The starting design is a 91-residue, four-helix minibinder that lies against an anti-sigma factor antagonist from the Bacteroidota/Chlorobiota group, mainly through its third and fourth helices.

Target sequence: MTQFLKIDNRDYLIITPGYKSIDASVSNEFKEKLINIIDEGNSYILIDLINVRYIDSIGLAGLISILKNTKDNGDIALSNLSETVKTYFRLTRMDRVFKLYNN

Starting binder: DDFYEFFKKAFNEEDQKALLKEVEKKLKNSDPKEVAKLKRLIKKMIKILYKFFKKFFSGDDEEEAEKILKKGDSVHRELQRLLQKLQKKNQ

In silico complex, binder last:
């Protein structure tokens, strides 16, 4: 069923990708799926990364591209990053680029 | 533009220096050569990301910006691998 989380008085649609890695093999598919969801009117999205253990450079570029598409009329937040990905984000300041949440 | 200023703030050099000091402190029981390597990889990756963001958000050259990040893929992978290794030892 469709789930939402209220963040800062906004309803974020929760999307939980089933991939263990967001990489070049799935990045285009994932990006297209999110763009379609945005085009359907869901401009506030929380991507629940509970299943994701690795994000390569192409996957990161895809996430940033989606963020750019929503910047003026939406937002992309991320949750449940693995400890390694979370630390990577902190050390590279991606924690300042994306809103990061724990469930 | 406020957008550009936001990303400049995210890549502030003084903030990076403080972060690298924290890394040294948290990993004081780790191999100093690996900690030094980690710090070099962090600095490289931040430079790559800064160049990417500057290009990606300054114009309509998304493909060119993505090439910048793709060129840094080996740094990206090595950084994540080393983080994973050092986190296991420090738990």
């Amino acid at each position: 069923m469709t789930q939402f989380l209220k963040i800062d008085n906004r309803d974020y649609l929760i999307i939980t990708p089933g991939y263990k890695s967001i990489d070049a093999s799935v990045s285009n598919e994932f990006k297209e799926k999110l763009i379609n969801i945005i085009d359907e009117g869901n401009s506030y999205i929380l991507i629940d990364l509970i299943n994701v253990r690795y994000i390569d450079s192409i996957g990161l570029a895809g996430l940033i591209s989606i963020l750019k598409n929503t910047k003026d009329n939406g937002d992309i937040a991320l949750s449940n990053l693995s400890e390694t990905v979370k630390t990577y984000f902190r050390l590279t300041r991606m924690d300042r680029v994306f809103k990061l949440y724990n469930n | 533009d406020d957008f550009y200023e936001f990303f400049k703030k995210a890549f502030n050099e003084e903030d990076q220096k403080a972060l690298l000091k924290e890394v040294e402190k948290k990993l004081k029981n780790s191999d100093p050569k690996e900690v030094a390597k980690l710090k070099r990889l962090i600095k490289k990756m931040i430079k790559i990301l800064y160049k990417f963001f500057k290009k990606f958000f300054s114009g309509d050259d998304e493909e060119e910006a993505e090439k910048i990040l793709k060129k840094g893929d080996s740094v990206h992978r090595e950084l994540q691998r080393l983080l994973q290794k050092l986190q296991k030892k420090n738990q």

On helix 3, the binder's M45, L49, F52 and F53 cover a largely hydrophobic target surface made of A61, I64, T92, M94 and V97. Helix 4 runs past the target's Y54 to I58 stretch and on to T84, T87 and Y88, while the binder's D15 and E22 on helix 2 pair with target arginines. The structures and all effects on binding described here come from computer prediction, not measurement. Each candidate is made from the current lead and compared with it.

The first candidate is F56N. The binder's F56, on helix 3, rests against the target's I64, S65 and K68, and its backbone hydrogen bonds to K68. Predicted affinity stays about level, so the starting design remains the lead. Asparagine keeps the backbone bond and adds another hydrogen bond to K68, which may offset the lost nonpolar contact.

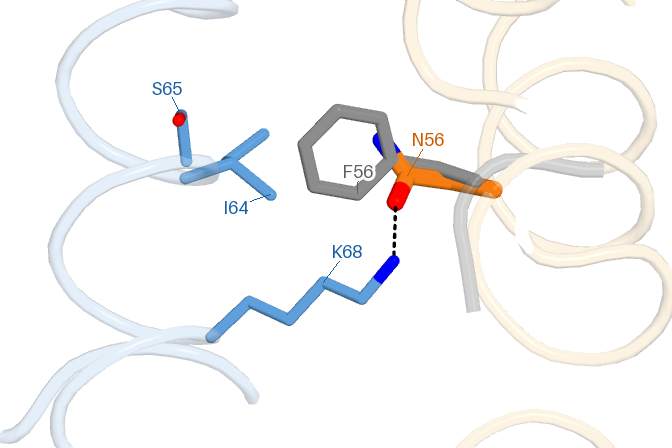
F56N beside the target's I64, S65 and K68, with the old side chain gray, the new one orange and target residues blue. The close-ups each come from a single predicted structure, whose polar contacts are dashed; the discussion ignores those that don't recur across predictions.

D15S/L79Y changes a helix 2 aspartate that forms salt bridges with the target's R93 and R96, along with a helix 4 leucine that touches the target's Y88. Predicted affinity falls, and the pair is dropped. S15 reaches both arginines, but only through hydrogen bonds, and Y79 sits against T87 and L91 instead of Y88. Either the lost charge pairing or the added bulk could be responsible.

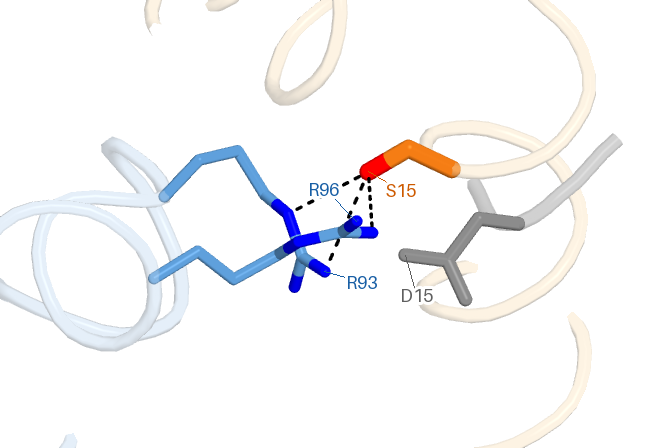
D15S with the target's R93 and R96.

F3D replaces a helix 1 phenylalanine that leans on the target's K71. There is little change in predicted affinity, and the lead stays. The aspartate makes no lasting contact with the target, which suggests that this peripheral ring contributes little.

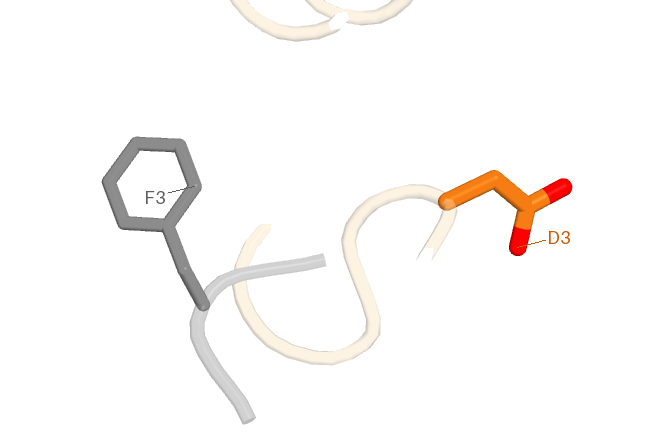
F3D, with the earlier binder superimposed on the new pose and no target residue near enough to show.

Next is D73T on helix 4. The binder's D73 fits against the target's S57 and hydrogen bonds to it, while sitting close to the like-charged D56. Predicted affinity falls, so the aspartate stays. Threonine only grazes S57, and the binder's I46 loses contact with the target's T92. The fit against S57 may be worth more than relief from the repulsion.

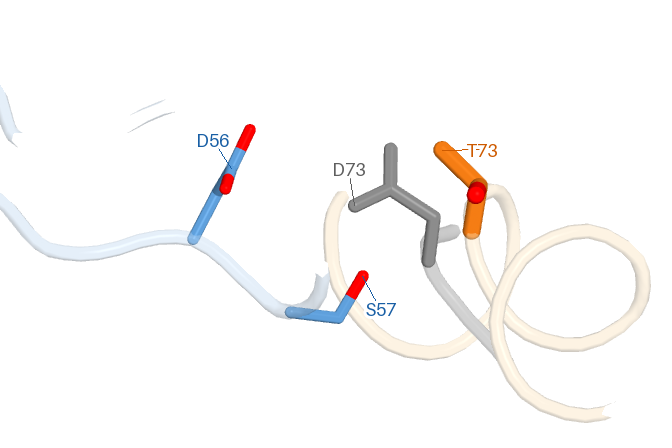
D73T with the target's D56 and S57.

D73N swaps the same aspartate, the partner of the target's S57, for its neutral amide. This lowers predicted affinity too and is not kept. Asparagine hydrogen bonds to both the side chain and the backbone of S57, but the snug fit and the binder's I46 contact are lost again. Hydrogen bonding alone seems insufficient, and aspartate may suit this site despite its acidic neighbor.

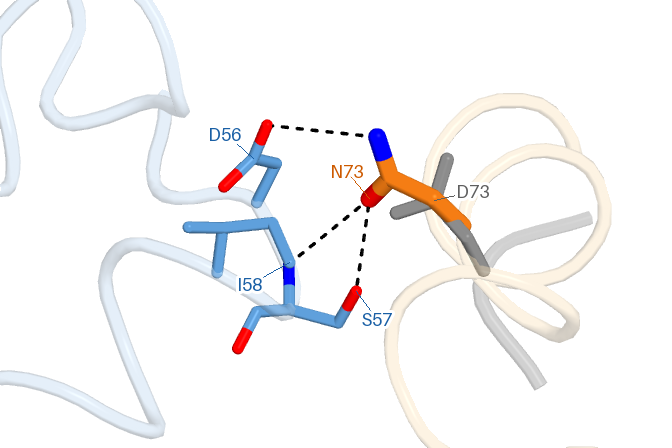
D73N with the target's D56, S57 and I58.

F56L returns to the phenylalanine lying over the target's I64, S65 and K68. Predicted affinity rises, and this becomes the current lead. Leucine still touches I64 and K68, while the binder's E62 trades its salt bridge with K68 for one with the target's K31 and gains a hydrogen bond to S65. Taken with the asparagine result, this suggests the ring is dispensable and a smaller nonpolar side chain fits best of the three.

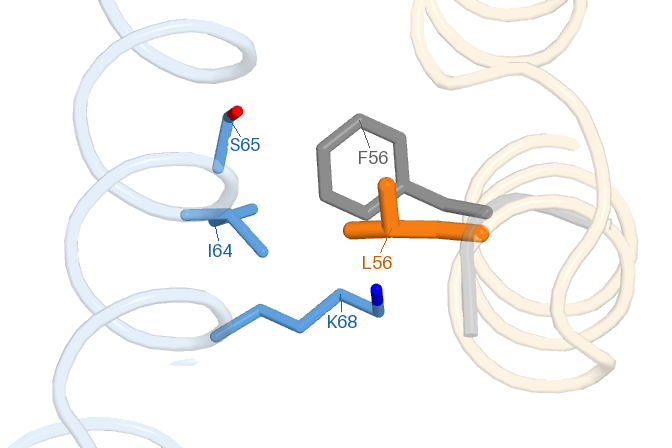
F56L with the target's I64, S65 and K68.

F52A/E62L alters the helix 3 ring that covers the target's A61 and I64, and the helix 4 glutamate now engaging K31 and S65. Predicted affinity falls sharply, and both mutations are discarded. A52 no longer holds any target contact, and L62 merely brushes K31 and S65. Losing hydrophobic cover and polar bonds together probably explains the drop, though their shares cannot be separated.

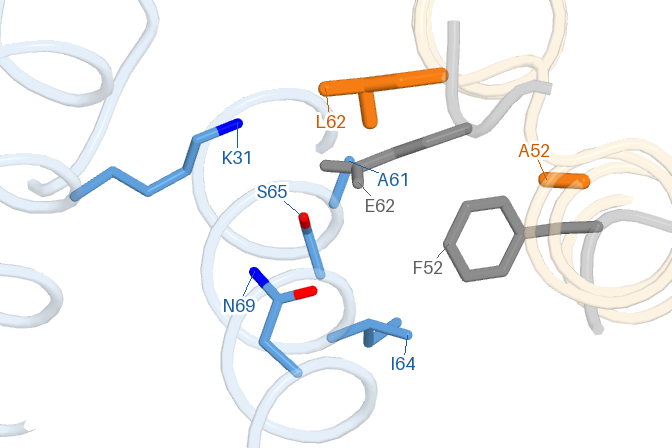
E62L and F52A with the target's K31, A61, I64, S65 and N69.

L49V shortens a helix 3 side chain that touches the target's T92 and M94. The result is a fall in predicted affinity, so leucine stays. Valine keeps T92 but misses M94, and the binder's H76 loses its hydrogen bond to the backbone of the target's I55. The shorter, beta-branched residue probably underfills this spot.

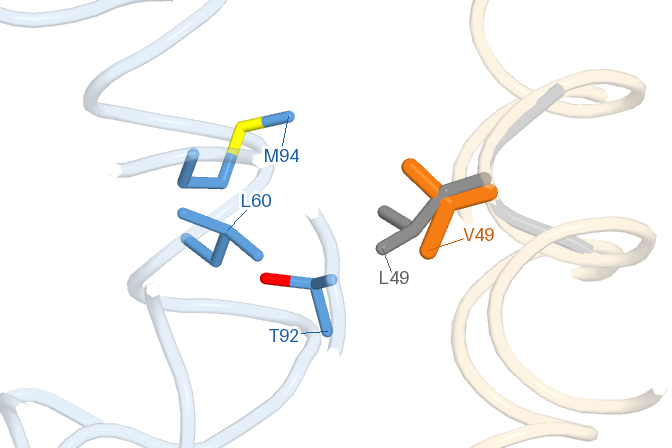
L49V with the target's L60, T92 and M94.

R77L changes a helix 4 arginine that only just reaches the target's Y54. Predicted affinity goes down, and the lead is unchanged. Leucine does settle against Y54, but the binder's L49 loses M94. That may be a poor trade, although the contacts don't show how one change leads to the other.

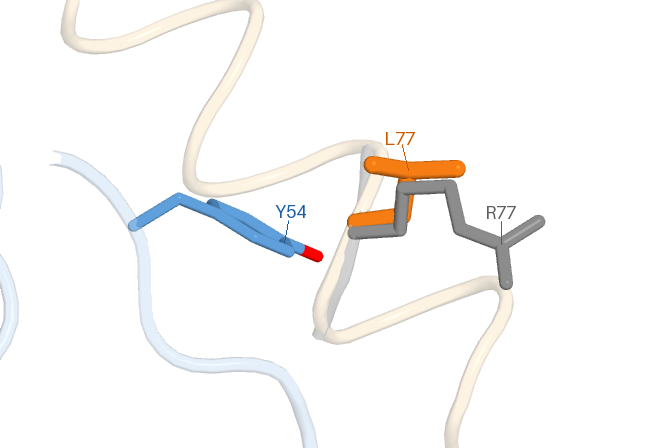
R77L with the target's Y54.

K70E reverses the charge of a helix 4 lysine lying against the target's I58. Predicted affinity hardly moves, and the mutation is not taken up. Glutamate touches I58 as well, so the contact likely depends on the side chain's carbon stem more than its charged tip.

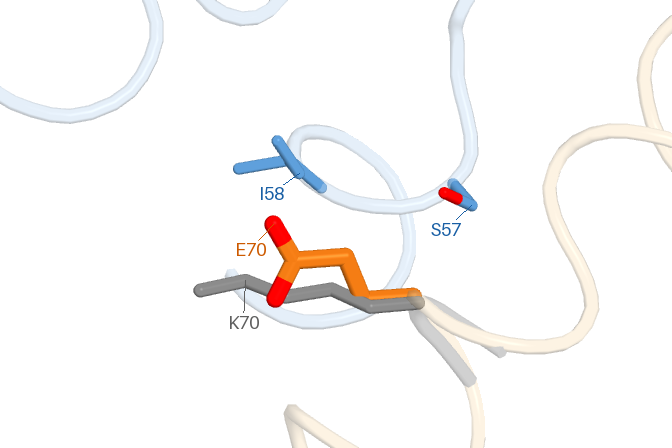
K70E with the target's S57 and I58.

F6V trims a helix 1 ring that contacts the target's V97. With predicted affinity about the same, the lead holds. Valine has no consistent contact with the target, so this part of helix 1 also appears to add little.

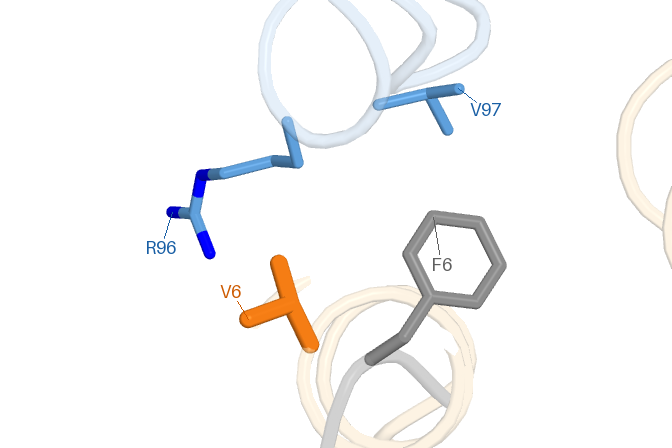
F6V with the target's R96 and V97.

Q80N shortens a helix 4 glutamine that sits against the target's Y54 and Y88 and hydrogen bonds to the I55 backbone. Predicted affinity rises, and N80 joins L56 in the current lead. Asparagine keeps both tyrosine contacts but gives up the hydrogen bond. A more compact amide may fit more easily here, though the contacts offer no clear explanation.

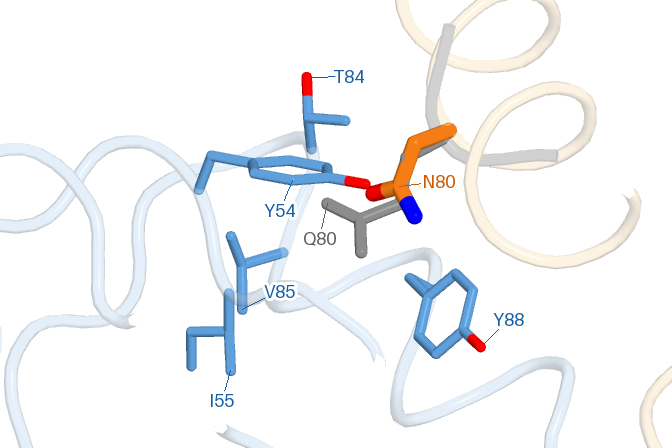
Q80N with the target's Y54, I55, T84, V85 and Y88.

L19I/L83I swaps two leucines for their isomer. In the current lead, L19 on helix 2 touches the target's L91, and L83 on helix 4 touches T87, Y88 and L91. The pair raises predicted affinity and is carried forward. I19 spans R90, L91 and R93, I83 adds T84, and the binder's Q87 gains a hydrogen bond to the T84 backbone. A closer fit around the target's L91 is a plausible reason, but neither mutation can be credited alone.

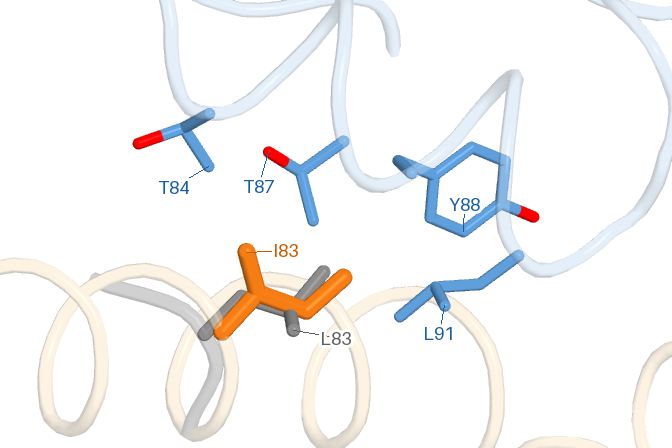
L83I with the target's T84, T87, Y88 and L91.

L27F enlarges a helix 2 residue that has no regular contact with the target. Predicted affinity is essentially unchanged, and the lead stays. Phenylalanine also remains off the interface, and the few contacts that shift elsewhere seem to balance out.

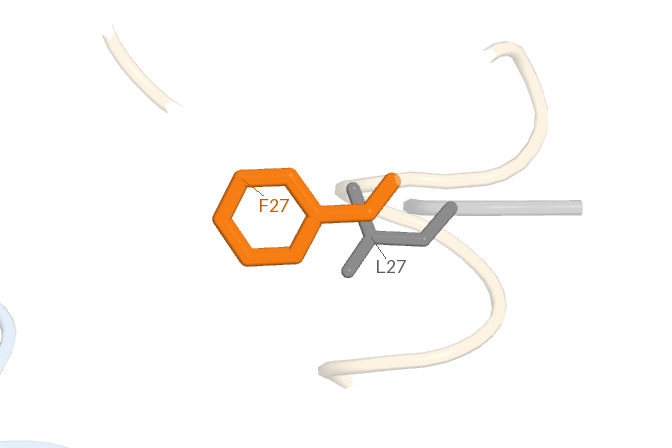
L27F, with no target residue near enough to show.

L49K puts a charge in place of the leucine that meets the target's T92 and M94. Down goes predicted affinity, and L49 is retained. Lysine reaches both residues and also touches and hydrogen bonds to Y88, but burying its charge in a mostly nonpolar site probably costs more than that repays. Together with the valine result, this points to a need for both reach and hydrophobicity.

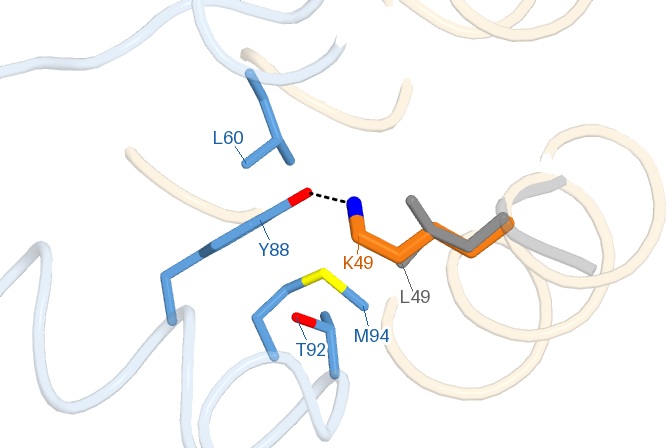
L49K with the target's L60, Y88, T92 and M94.

K70E comes up again on the updated lead, where the lysine still rests on the target's I58. Predicted affinity again holds steady, so lysine stays. Glutamate preserves the I58 contact, which supports the idea that the sign of the charge matters little here.

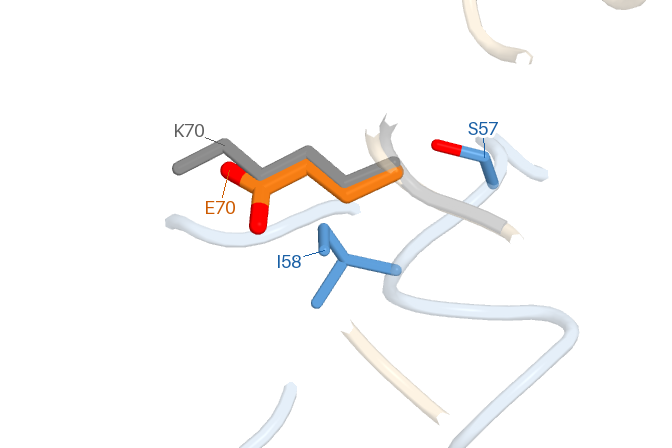
K70E on the updated lead, with the target's S57 and I58.

F7Y adds a hydroxyl to a helix 1 ring that does not engage the target. The candidate roughly matches the lead in predicted affinity and is not adopted. Tyrosine finds no target partner either, and although the binder's F3 slips off K71, that contact already looked dispensable.

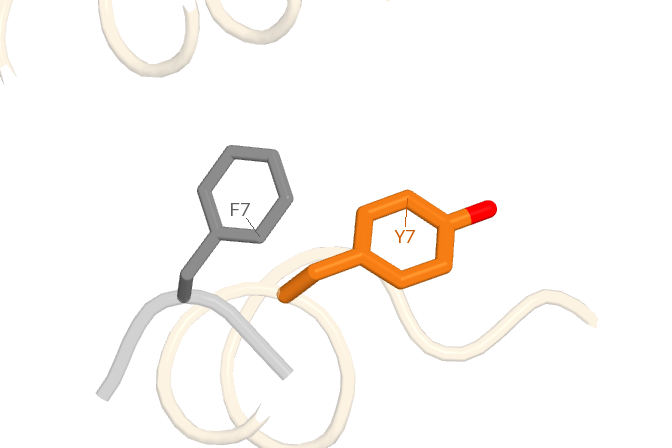
F7Y, with no target residue near enough to show.

A18K/H76F combines a mutation at a helix 2 alanine that is clear of the target with one at a closely engaged helix 4 histidine. H76 nestles against the target's D56, S57 and Y88 and hydrogen bonds to Y88 and the I55 backbone. Predicted affinity falls, and the pair is rejected. K18 makes no lasting contact, while F76 touches Y54 through S57 and Y88 but cannot form the histidine's hydrogen bonds. Their loss is the likelier cause, though neither mutation is tested alone.

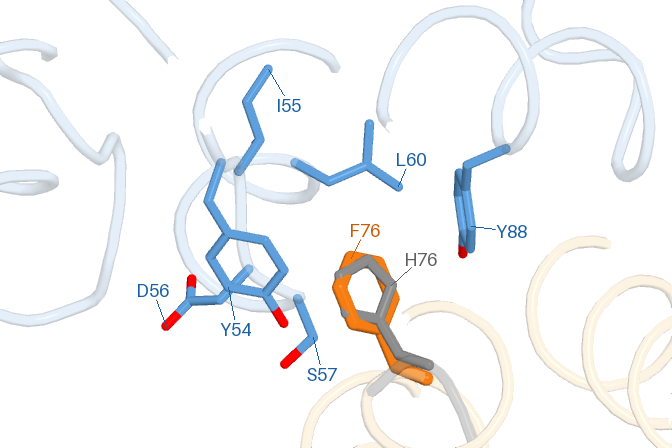
H76F with the target's Y54, I55, D56, S57, L60 and Y88.

The best design overall is L19I/F56L/Q80N/L83I. Its predicted affinity is far higher than that of the start, and its interface is modelled with confidence.

Final binder: DDFYEFFKKAFNEEDQKAILKEVEKKLKNSDPKEVAKLKRLIKKMIKILYKFFKKLFSGDDEEEAEKILKKGDSVHRELNRLIQKLQKKNQ

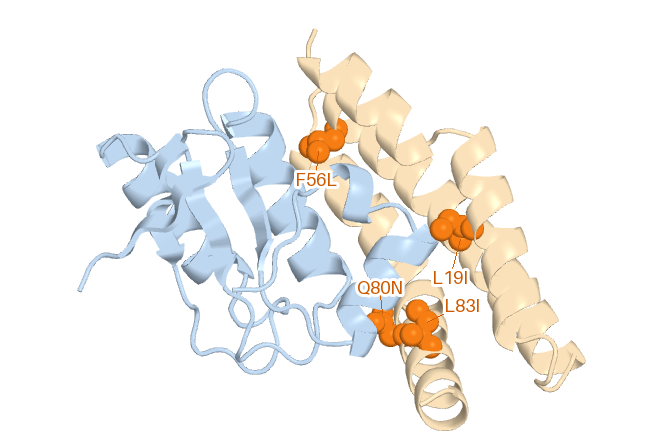
The final complex, with the target pale blue, the binder pale orange and the side chains that differ from the start as orange spheres.

For this target, the predictions favor a well-fitted hydrophobic center. The binder's L49 should stay long and nonpolar against the target's T92 and M94, with F52 and F53 covering A61, I64, M94 and V97. Leucine is preferred at binder position 56 beside the target's K68, and isoleucines at 19 and 83 do well as a pair around the target's L91.

Along helix 4, the predictions favor specific polar side chains: the binder's D73 against the target's S57, H76 bonding to I55 and Y88, and a compact N80 against Y54 and Y88. The binder's D15 and E22, facing target arginines, and E62 near S65 are sensible to keep, though none is tested alone. Binder positions 3, 6, 7, 27 and 70 tolerate the substitutions tried.

The mutations to avoid are those that shorten or charge position 49, replace D73 just to remove a nearby like charge, put leucine at 77, or strip F52 and E62 together. Extra contacts are no guarantee, since the lysine at 49 touches more of the target and still lowers predicted affinity.